Side-chain preferences of a minibinder against a Finegoldia PqqD family protein

A phenylalanine at the end of a short helix is the most distinctive residue of this site on the PqqD family protein from Finegoldia. It belongs to a hydrophobic patch that faces the three helices of a 78-residue minibinder, while a binder loop runs along a target strand and reaches a second helical surface. The structures are computed, as are the outcomes, so every statement about binding is a prediction from a modeled interface rather than a measurement.

The target sequence is: MKRNKNFLEFIPEVNDKIEFYEKNDLVYLKKKHNHIFDKIAQKMFFTPKESNIKLEGYGSDVFRMIDGKANIIEIGNKLKEKYGDEVEPLYERLSQFIQILYNNDIVKLKKKSE

The starting binder sequence is: SVREAILEFIEIFGRPEPYSDEDEKRLFELFAKIYMGYEADEIPFPDSDEAWEKIYAKARKRYEELKKKKLKAKKAAQ

The predicted pose of the binder on its target:
Amino acid sequence: MKRNKNFLEFIPEVNDKIEFYEKNDLVYLKKKHNHIFDKIAQKMFFTPKESNIKLEGYGSDVFRMIDGKANIIEIGNKLKEKYGDEVEPLYERLSQFIQILYNNDIVKLKKKSE
Amino acid sequence: SVREAILEFIEIFGRPEPYSDEDEKRLFELFAKIYMGYEADEIPFPDSDEAWEKIYAKARKRYEELKKKKLKAKKAAQ
């Protein structure tokens, strides 16, 4: 499906395998790579068994707003309320950020229940 | 997905050299996904293409290191 507006209705939820911590007011993600494909990557590409990923800037706050209940529109409203025009173009930037989290298995995306 | 990228990368990378220009481009595209999934140490909140170019530059450097390792291993086996 190619309708980007429907993407904003998704409700992100942090994947259970993701650990995180805070340092200097930023969120850092710890991702363990224990799957069979992760082990292939470790052997073939010499990738690490664990990743530590800093969420830069407003991304830390967005991550804190991901609670499995708010959709992306609602998260954007909270971010705009906190930071005003600094986050514009808000929904383009937010959608890109959430897509990156999703593509890296940091979050799952769900729609409202039936 | 990173899983699909790993499988495709392994298939193309295992082919006899030299690689076509198209295959070289595809190999880096696939490697950049793998790099982002495992080795990148930050995710910017997007505000410009410049932030992403820095990450892709690191992926390019890492990819070239991988190719050098393959070449050394091939020469050592001969």
């Amino acid at each position: 499906m190619k309708r980007n507006k429907n993407f904003l209705e998704f409700i992100p939820e942090v994947n259970d395998k993701i650990e995180f911590y805070e340092k200097n007011d930023l969120v850092y993600l710890k991702k363990k790579h224990n799957h069979i494909f992760d082990k292939i990557a470790q052997k073939m590409f010499f990738t690490p068994k664990e990743s530590n990923i800093k969420l830069e800037g407003y991304g830390s706050d967005v991550f804190r707003m991901i609670d499995g209940k708010a959709n992306i529109i609602e998260i954007g409203n909270k971010l705009k309320e906190k930071y005003g025009d600094e986050v514009e173009p808000l929904y383009e930037r937010l959608s890109q950020f959430i897509q990156i989290l999703y593509n890296n298995d940091i979050v799952k995306l769900k729609k409202k229940s039936e | 997905s990173v899983r699909e990228a790993i499988l495709e990368f392994i298939e193309i990378f295992g082919r006899p050299e030299p690689y076509s220009d198209e295959d070289e481009k595809r190999l880096f595209e696939l490697f950049a996904k793998i790099y982002m999934g495992y080795e990148a140490d930050e995710i910017p909140f997007p505000d410009s293409d410049e932030a992403w170019e820095k990450i892709y530059a690191k992926a390019r450097k890492r990819y070239e290191e991988l190719k050098k390792k393959k070449l050394k291993a091939k020469k050592a086996a001969q």

All mutations are in the binder. Each mutant is compared with the baseline, meaning the best design up to that point, initially the starting sequence. Both chains begin with a phenylalanine at position 45, so the two are distinguished by chain throughout.

Leu66Val is strongly disfavored by the calculation. In the baseline, Leu66 of the third helix rests against target Phe45. Valine is shorter and less suited to a helix, so it may cover the ring poorly in these surroundings, but the mutant cannot be placed reliably on the target and its contacts are unknown.

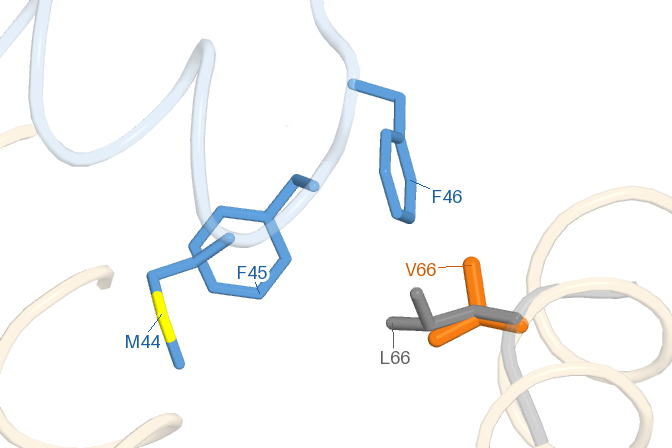
Leu66Val overlaid on the baseline pose, with the old side chain in gray, the new one in orange and target Met44, Phe45 and Phe46 in blue. Each close-up shows one of several predicted models, with close polar atoms joined by dashes; only those that persist from model to model count as bonds in the text.

Phe31Tyr, in the second helix, is also heavily disfavored. The original ring lies against target Phe45, and tyrosine adds only a hydroxyl. That polar group may be hard to accommodate in the starting sequence, although there is no dependable model of the complex in which to check.

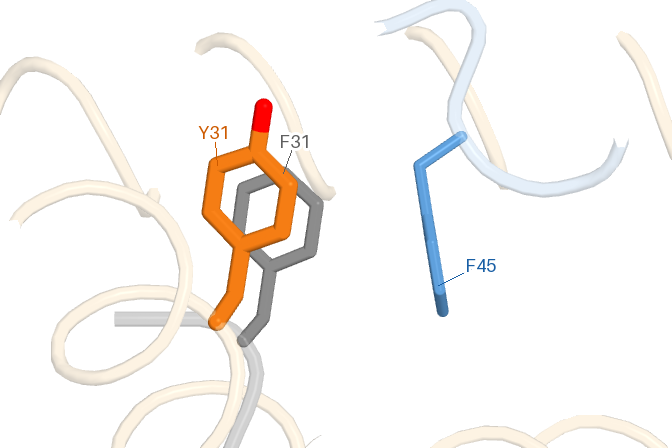
Phe31Tyr superimposed on the baseline pose beside target Phe45.

The calculation disfavors Arg62Lys. From the third helix, Arg62 donates a hydrogen bond to the backbone of target Phe45. Lysine keeps the charge but lacks the reach and geometry of the guanidinium group, and may not reproduce that bond. The mutant's position on the target is uncertain.

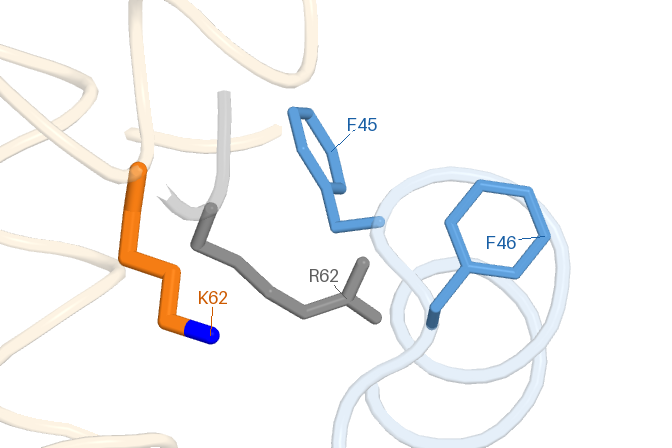
Arg62Lys with target Phe45 and Phe46.

Arg3Ala + Tyr38Phe is disfavored by a wide margin. Arg3 in the first helix lies against target His35 and Phe37. Tyr38 in the second sits among target His33, Asp38, Ala41 and Thr47, hydrogen bonding to Asp38 and, through its backbone, to target Ser51. The mutations remove most of one side chain and the hydroxyl of the other, and either loss could explain why no trustworthy pose emerges.

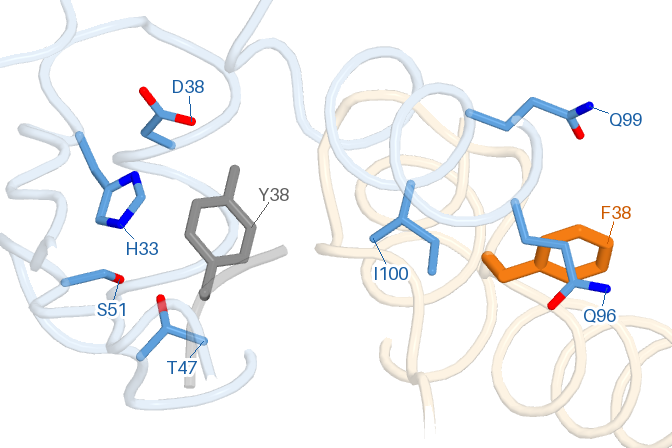
Tyr38Phe overlaid on the baseline pose, with target residues including His33, Asp38, Thr47 and Ser51.

Ile10Tyr + Ile43Tyr is neither favored nor disfavored, and the baseline stays as it is. Position 10 in the first helix touches target Met44 with either side chain. In the loop, Tyr43 keeps the packing on target Ile53, Leu55 and Ile100 and the backbone pairing with target Lys54 and Glu56, while exchanging target Phe97 for Leu101 and Asn104. The backbone of binder Gly37 also gains a hydrogen bond to target Lys31. Both sites appear to have room for a ring, though opposing effects could be cancelling.

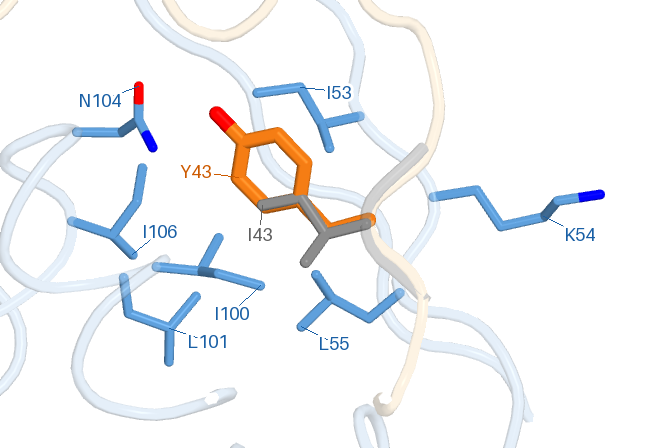
Ile43Tyr among target residues including Ile53, Leu55, Ile100, Leu101 and Asn104.

Ile34Leu is disfavored by the calculation. Ile34 belongs to the second helix and is another neighbor of target Phe45. Because leucine has the same volume with different branching, the result suggests that shape matters here, but the modeled complex is too uncertain to show how.

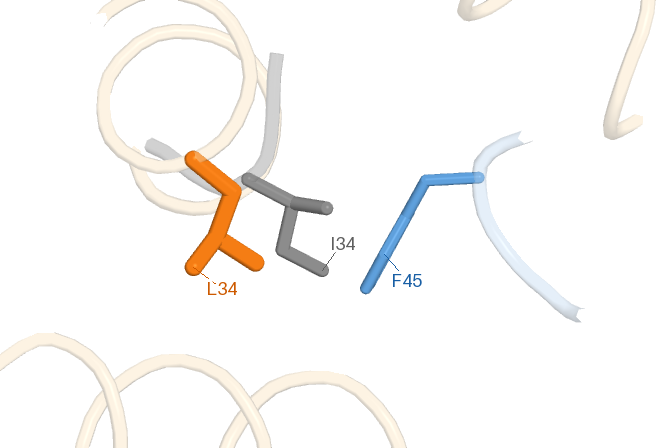
Ile34Leu next to target Phe45.

Glu39Phe + Glu42Ala is likewise disfavored. Glu39, at the end of the second helix, touches target Thr47, while Glu42 in the loop forms a salt bridge with target Lys54 and lies near the like charge of target Glu56. Losing the salt bridge or adding a bulky ring could each be costly, and the mutant yields no reliable pose that might help distinguish them.

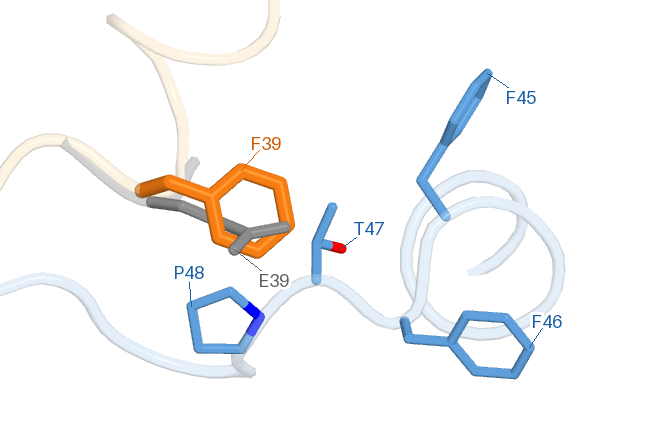
Glu39Phe with target Phe45, Phe46, Thr47 and Pro48.

Leu66Val + Lys70Leu is favored by the calculation and becomes the baseline. Val66 now touches target Phe46 as well as Phe45. One turn along the third helix, Leu70 meets target Met44 and Phe45, whereas the lysine had no persistent contact. Binder Arg62 loses its hydrogen bond, but new ones link the backbone of binder Gly37 to target Lys31, and the backbones of binder Phe45 and target Glu56. Since Leu66Val alone is strongly disfavored against the same baseline, Lys70Leu makes the difference, probably by extending the nonpolar cover over the patch. Whether valine is preferable to leucine at 66 once Leu70 is present remains untested.

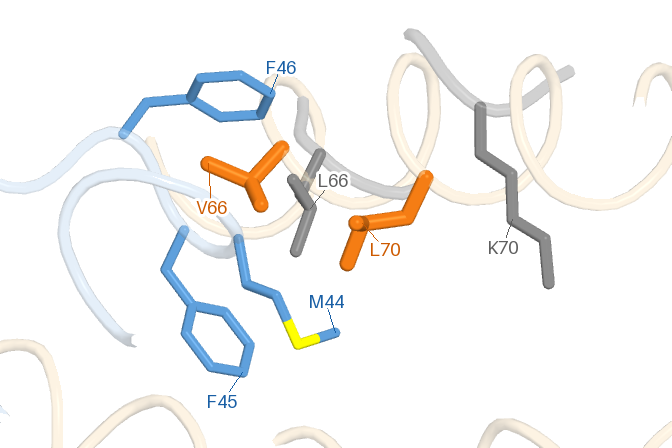
Leu66Val + Lys70Leu with target Met44, Phe45 and Phe46.

Glu42Lys + Pro44Ser is strongly disfavored. In this baseline Glu42 lies against target Glu56 despite their like charges, and Pro44 only grazes target Glu56 and Phe97. Lys42 touches target Lys54 and Glu56, and Ser44 hydrogen bonds to the latter. Binder Arg3 and Phe45 also gain contact with target His35 and Val62, respectively. These apparently useful contacts do not explain the result. One possibility is that proline is needed to restrain the loop.

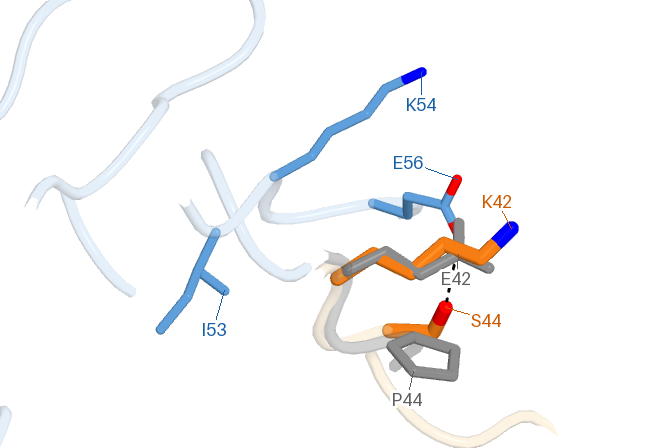
Glu42Lys + Pro44Ser alongside target Ile53, Lys54 and Glu56.

Phe31Tyr, now made in the presence of Val66 and Leu70, is favored and is carried forward. Tyr31 lies against target Phe45 just as phenylalanine does, and the backbone bond between binder Phe45 and target Glu56 is lost, so the contacts offer no clear reason for the gain. The same mutation is heavily disfavored in the starting sequence, which suggests that the altered third helix changes how the hydroxyl is accommodated.

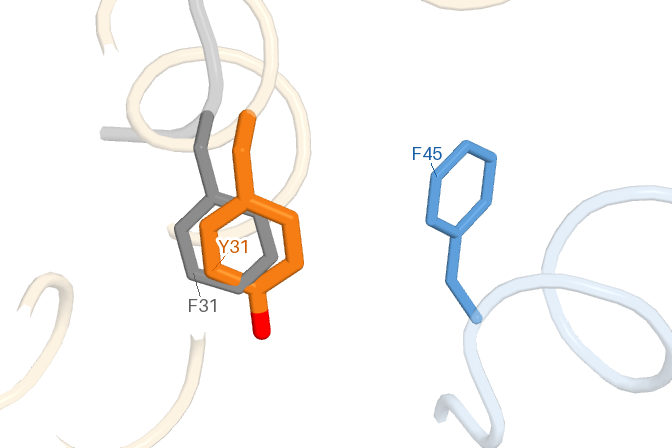
Phe31Tyr beside target Phe45.

Ile10Tyr + Phe45Tyr is sharply disfavored by the calculation. Tyr10 again keeps the contact with target Met44. Binder Phe45 sits among target Tyr58, Gly59, Arg93, Leu94 and Phe97. As tyrosine, it hydrogen bonds to the backbone of target Leu94 and touches Gly57, but no longer packs against Gly59 or Leu94. Binder Pro46 loses its backbone bond to target Arg93, and binder Phe9 loses contact with target Met44. The hydroxyl may unsettle the loop, although Tyr10 cannot be cleared simply because it appeared in a neutral pair.

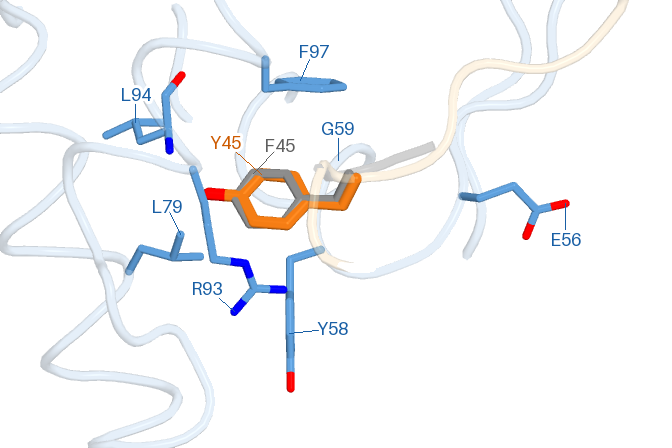
Binder Phe45Tyr with target residues including Tyr58, Gly59, Arg93, Leu94 and Phe97.

The calculation strongly disfavors Arg3Phe + Met36Gln. Arg3 rests on target Phe37, and Met36 in the second helix makes only glancing contact with target Asn104. No convincing complex is obtained, so the cause is unresolved. The mutant shares the loss of Arg3 with an earlier disfavored pair, but a polar residue at 36 might also disturb the binder's own packing.

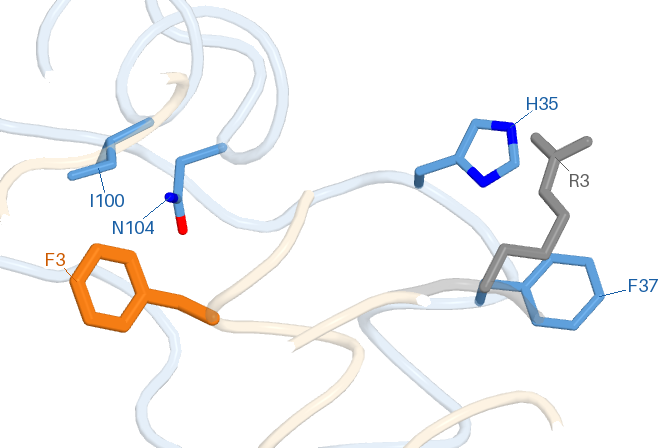
Arg3Phe superimposed on the baseline pose, with target His35, Phe37, Ile100 and Asn104.

Glu39Gly + Asp47His is disfavored by a large margin. Glycine gives up the contacts of Glu39 with target Thr47 and Pro48. In the loop, His47 touches target Pro89 and Arg93 but lacks the salt bridge that Asp47 makes with that arginine. The bond from binder Gly37 to target Lys31 also disappears. Both the lost charge pair and a more flexible helix end plausibly contribute.

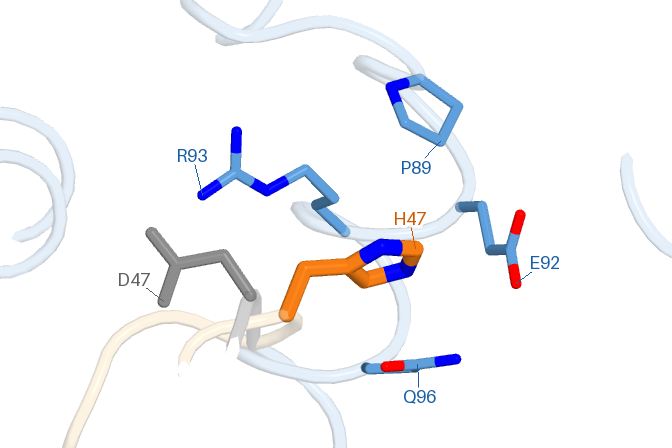
Asp47His near target Pro89, Glu92, Arg93 and Gln96.

Glu39Leu + Tyr56Phe is heavily disfavored as well. Leu39 leaves target Thr47 and Pro48, and its backbone instead bonds to target Ser51 and Asn104, while binder Tyr38 loses its own bond to Ser51. This pattern suggests a shift in how the binder sits. Position 56 in the third helix has no lasting target contact in either form, so any effect of its hydroxyl is presumably indirect.

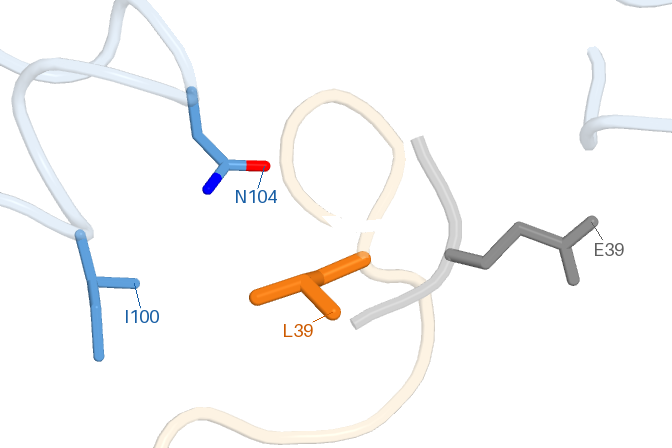
Glu39Leu with target Ile100 and Asn104, the earlier binder overlaid on the mutant's pose.

Leu7Phe + Tyr38Leu is strongly disfavored by the calculation. Leu7 in the first helix packs against target Phe37, which the larger phenylalanine scarcely reaches. Leu38 still touches target His33 and Thr47, and its backbone bonds to His33 as well as Ser51, but it loses the packing on target Asp38 and Ala41 and the hydrogen bond to Asp38. The fit appears poorer at both positions.

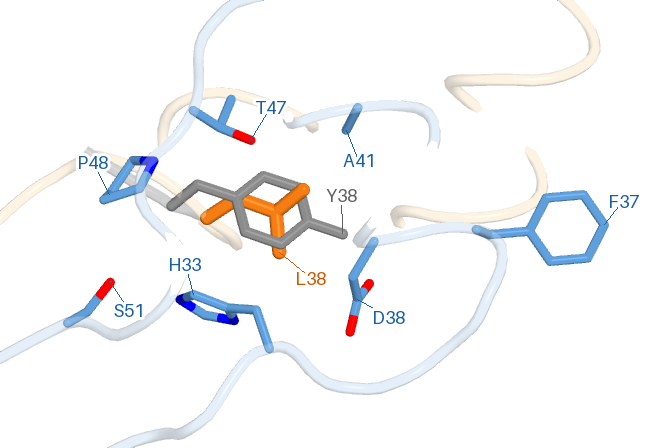
Tyr38Leu with target residues including His33, Asp38, Ala41, Thr47 and Ser51.

The calculation favors Gly37Tyr + Phe45Val, which becomes the baseline. In the second helix, Tyr37 retains the backbone bond to target Lys31, lays its ring against target His33, Asn104 and Asp105, and hydrogen bonds to Asp105. Binder Val45 keeps only target Tyr58 from the phenylalanine's former neighbors. Binder Asp47 gains a hydrogen bond to that tyrosine, but Ile43 loses its backbone bond to target Glu56 and its contact with target Ile100, and Pro46 loses its bond to target Arg93. The new tyrosine may outweigh a looser loop, though neither mutation is tested alone.

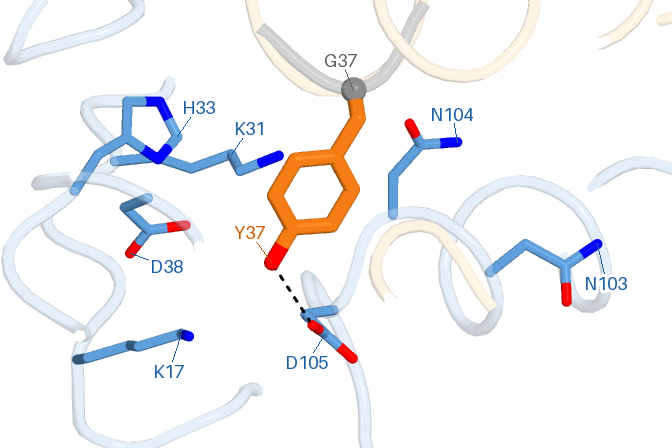
Gly37Tyr with target residues including Lys31, His33, Asn104 and Asp105.

Phe9Tyr + Tyr38Leu is sharply disfavored. Position 9 in the first helix touches target Met44 and Phe45 with either ring. Leu38 stays against target His33, Asp38 and Thr47, but again lacks the hydrogen bond to Asp38 and the contact with Ala41, and binder Tyr37 comes away from His33. New contacts from binder Ile6, Val45 and Arg62 to target Phe37, Gly57 and the Phe46 backbone, respectively, do not compensate. Every mutant lacking Tyr38 is strongly disfavored, which points to its hydroxyl, although each carries another mutation.

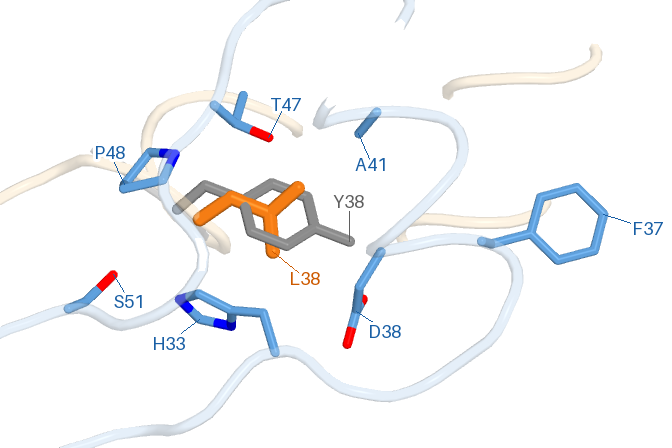
Tyr38Leu amid target His33, Phe37, Asp38, Ala41, Thr47, Pro48 and Ser51.

The best design of the series is Phe31Tyr + Gly37Tyr + Phe45Val + Leu66Val + Lys70Leu. The calculation strongly favors it over the starting binder, and its interface is predicted with confidence.

Its sequence is: SVREAILEFIEIFGRPEPYSDEDEKRLFELYAKIYMYYEADEIPVPDSDEAWEKIYAKARKRYEEVKKKLLKAKKAAQ

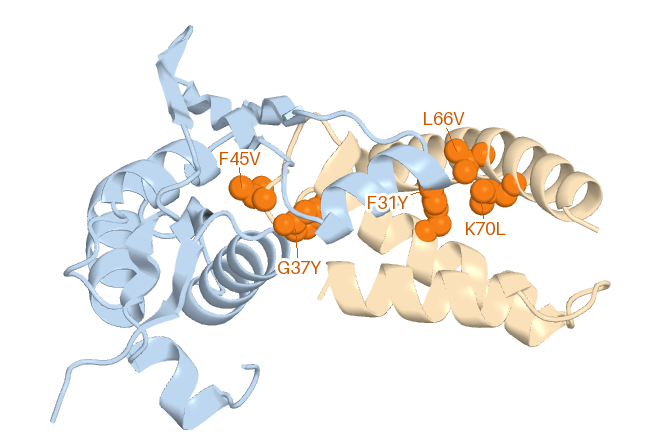
The whole final complex, with the target in pale blue, the binder in pale orange and the side chains that differ from the start as orange spheres.

Taken together, the predictions favor a close, largely nonpolar enclosure of target Met44, Phe45 and Phe46. Binder Ile6, Phe9, Ile10, Tyr31, Ile34, Val66 and Lys69 supply it, and leucine in place of lysine at 70 extends it. These positions appear interdependent, since Val66 and Tyr31 are disfavored alone and feature in favored designs only when Leu70 is present. Even conservative replacements of Ile34 and Arg62 are disfavored in the starting sequence. Beside the patch, the predictions favor tyrosines at binder positions 37 and 38, whose rings meet target His33 and whose hydroxyls can pair with target Asp105 and Asp38.

In the loop, the favored design pairs the backbones of binder Asp41 and Ile43 with target Lys54, sets a hydrophobic side chain at 43 against target Ile53 and Leu55, and offers an acidic residue at 47 to target Arg93. Binder position 45 can be as small as valine, at least alongside Tyr37. On the less certain evidence of paired mutations, the changes to avoid are a tyrosine at binder position 45 and the replacement of binder Tyr38, Arg3, Leu7, Glu39, Glu42, Pro44 or Asp47, even when the substitute makes a new hydrogen bond in the model.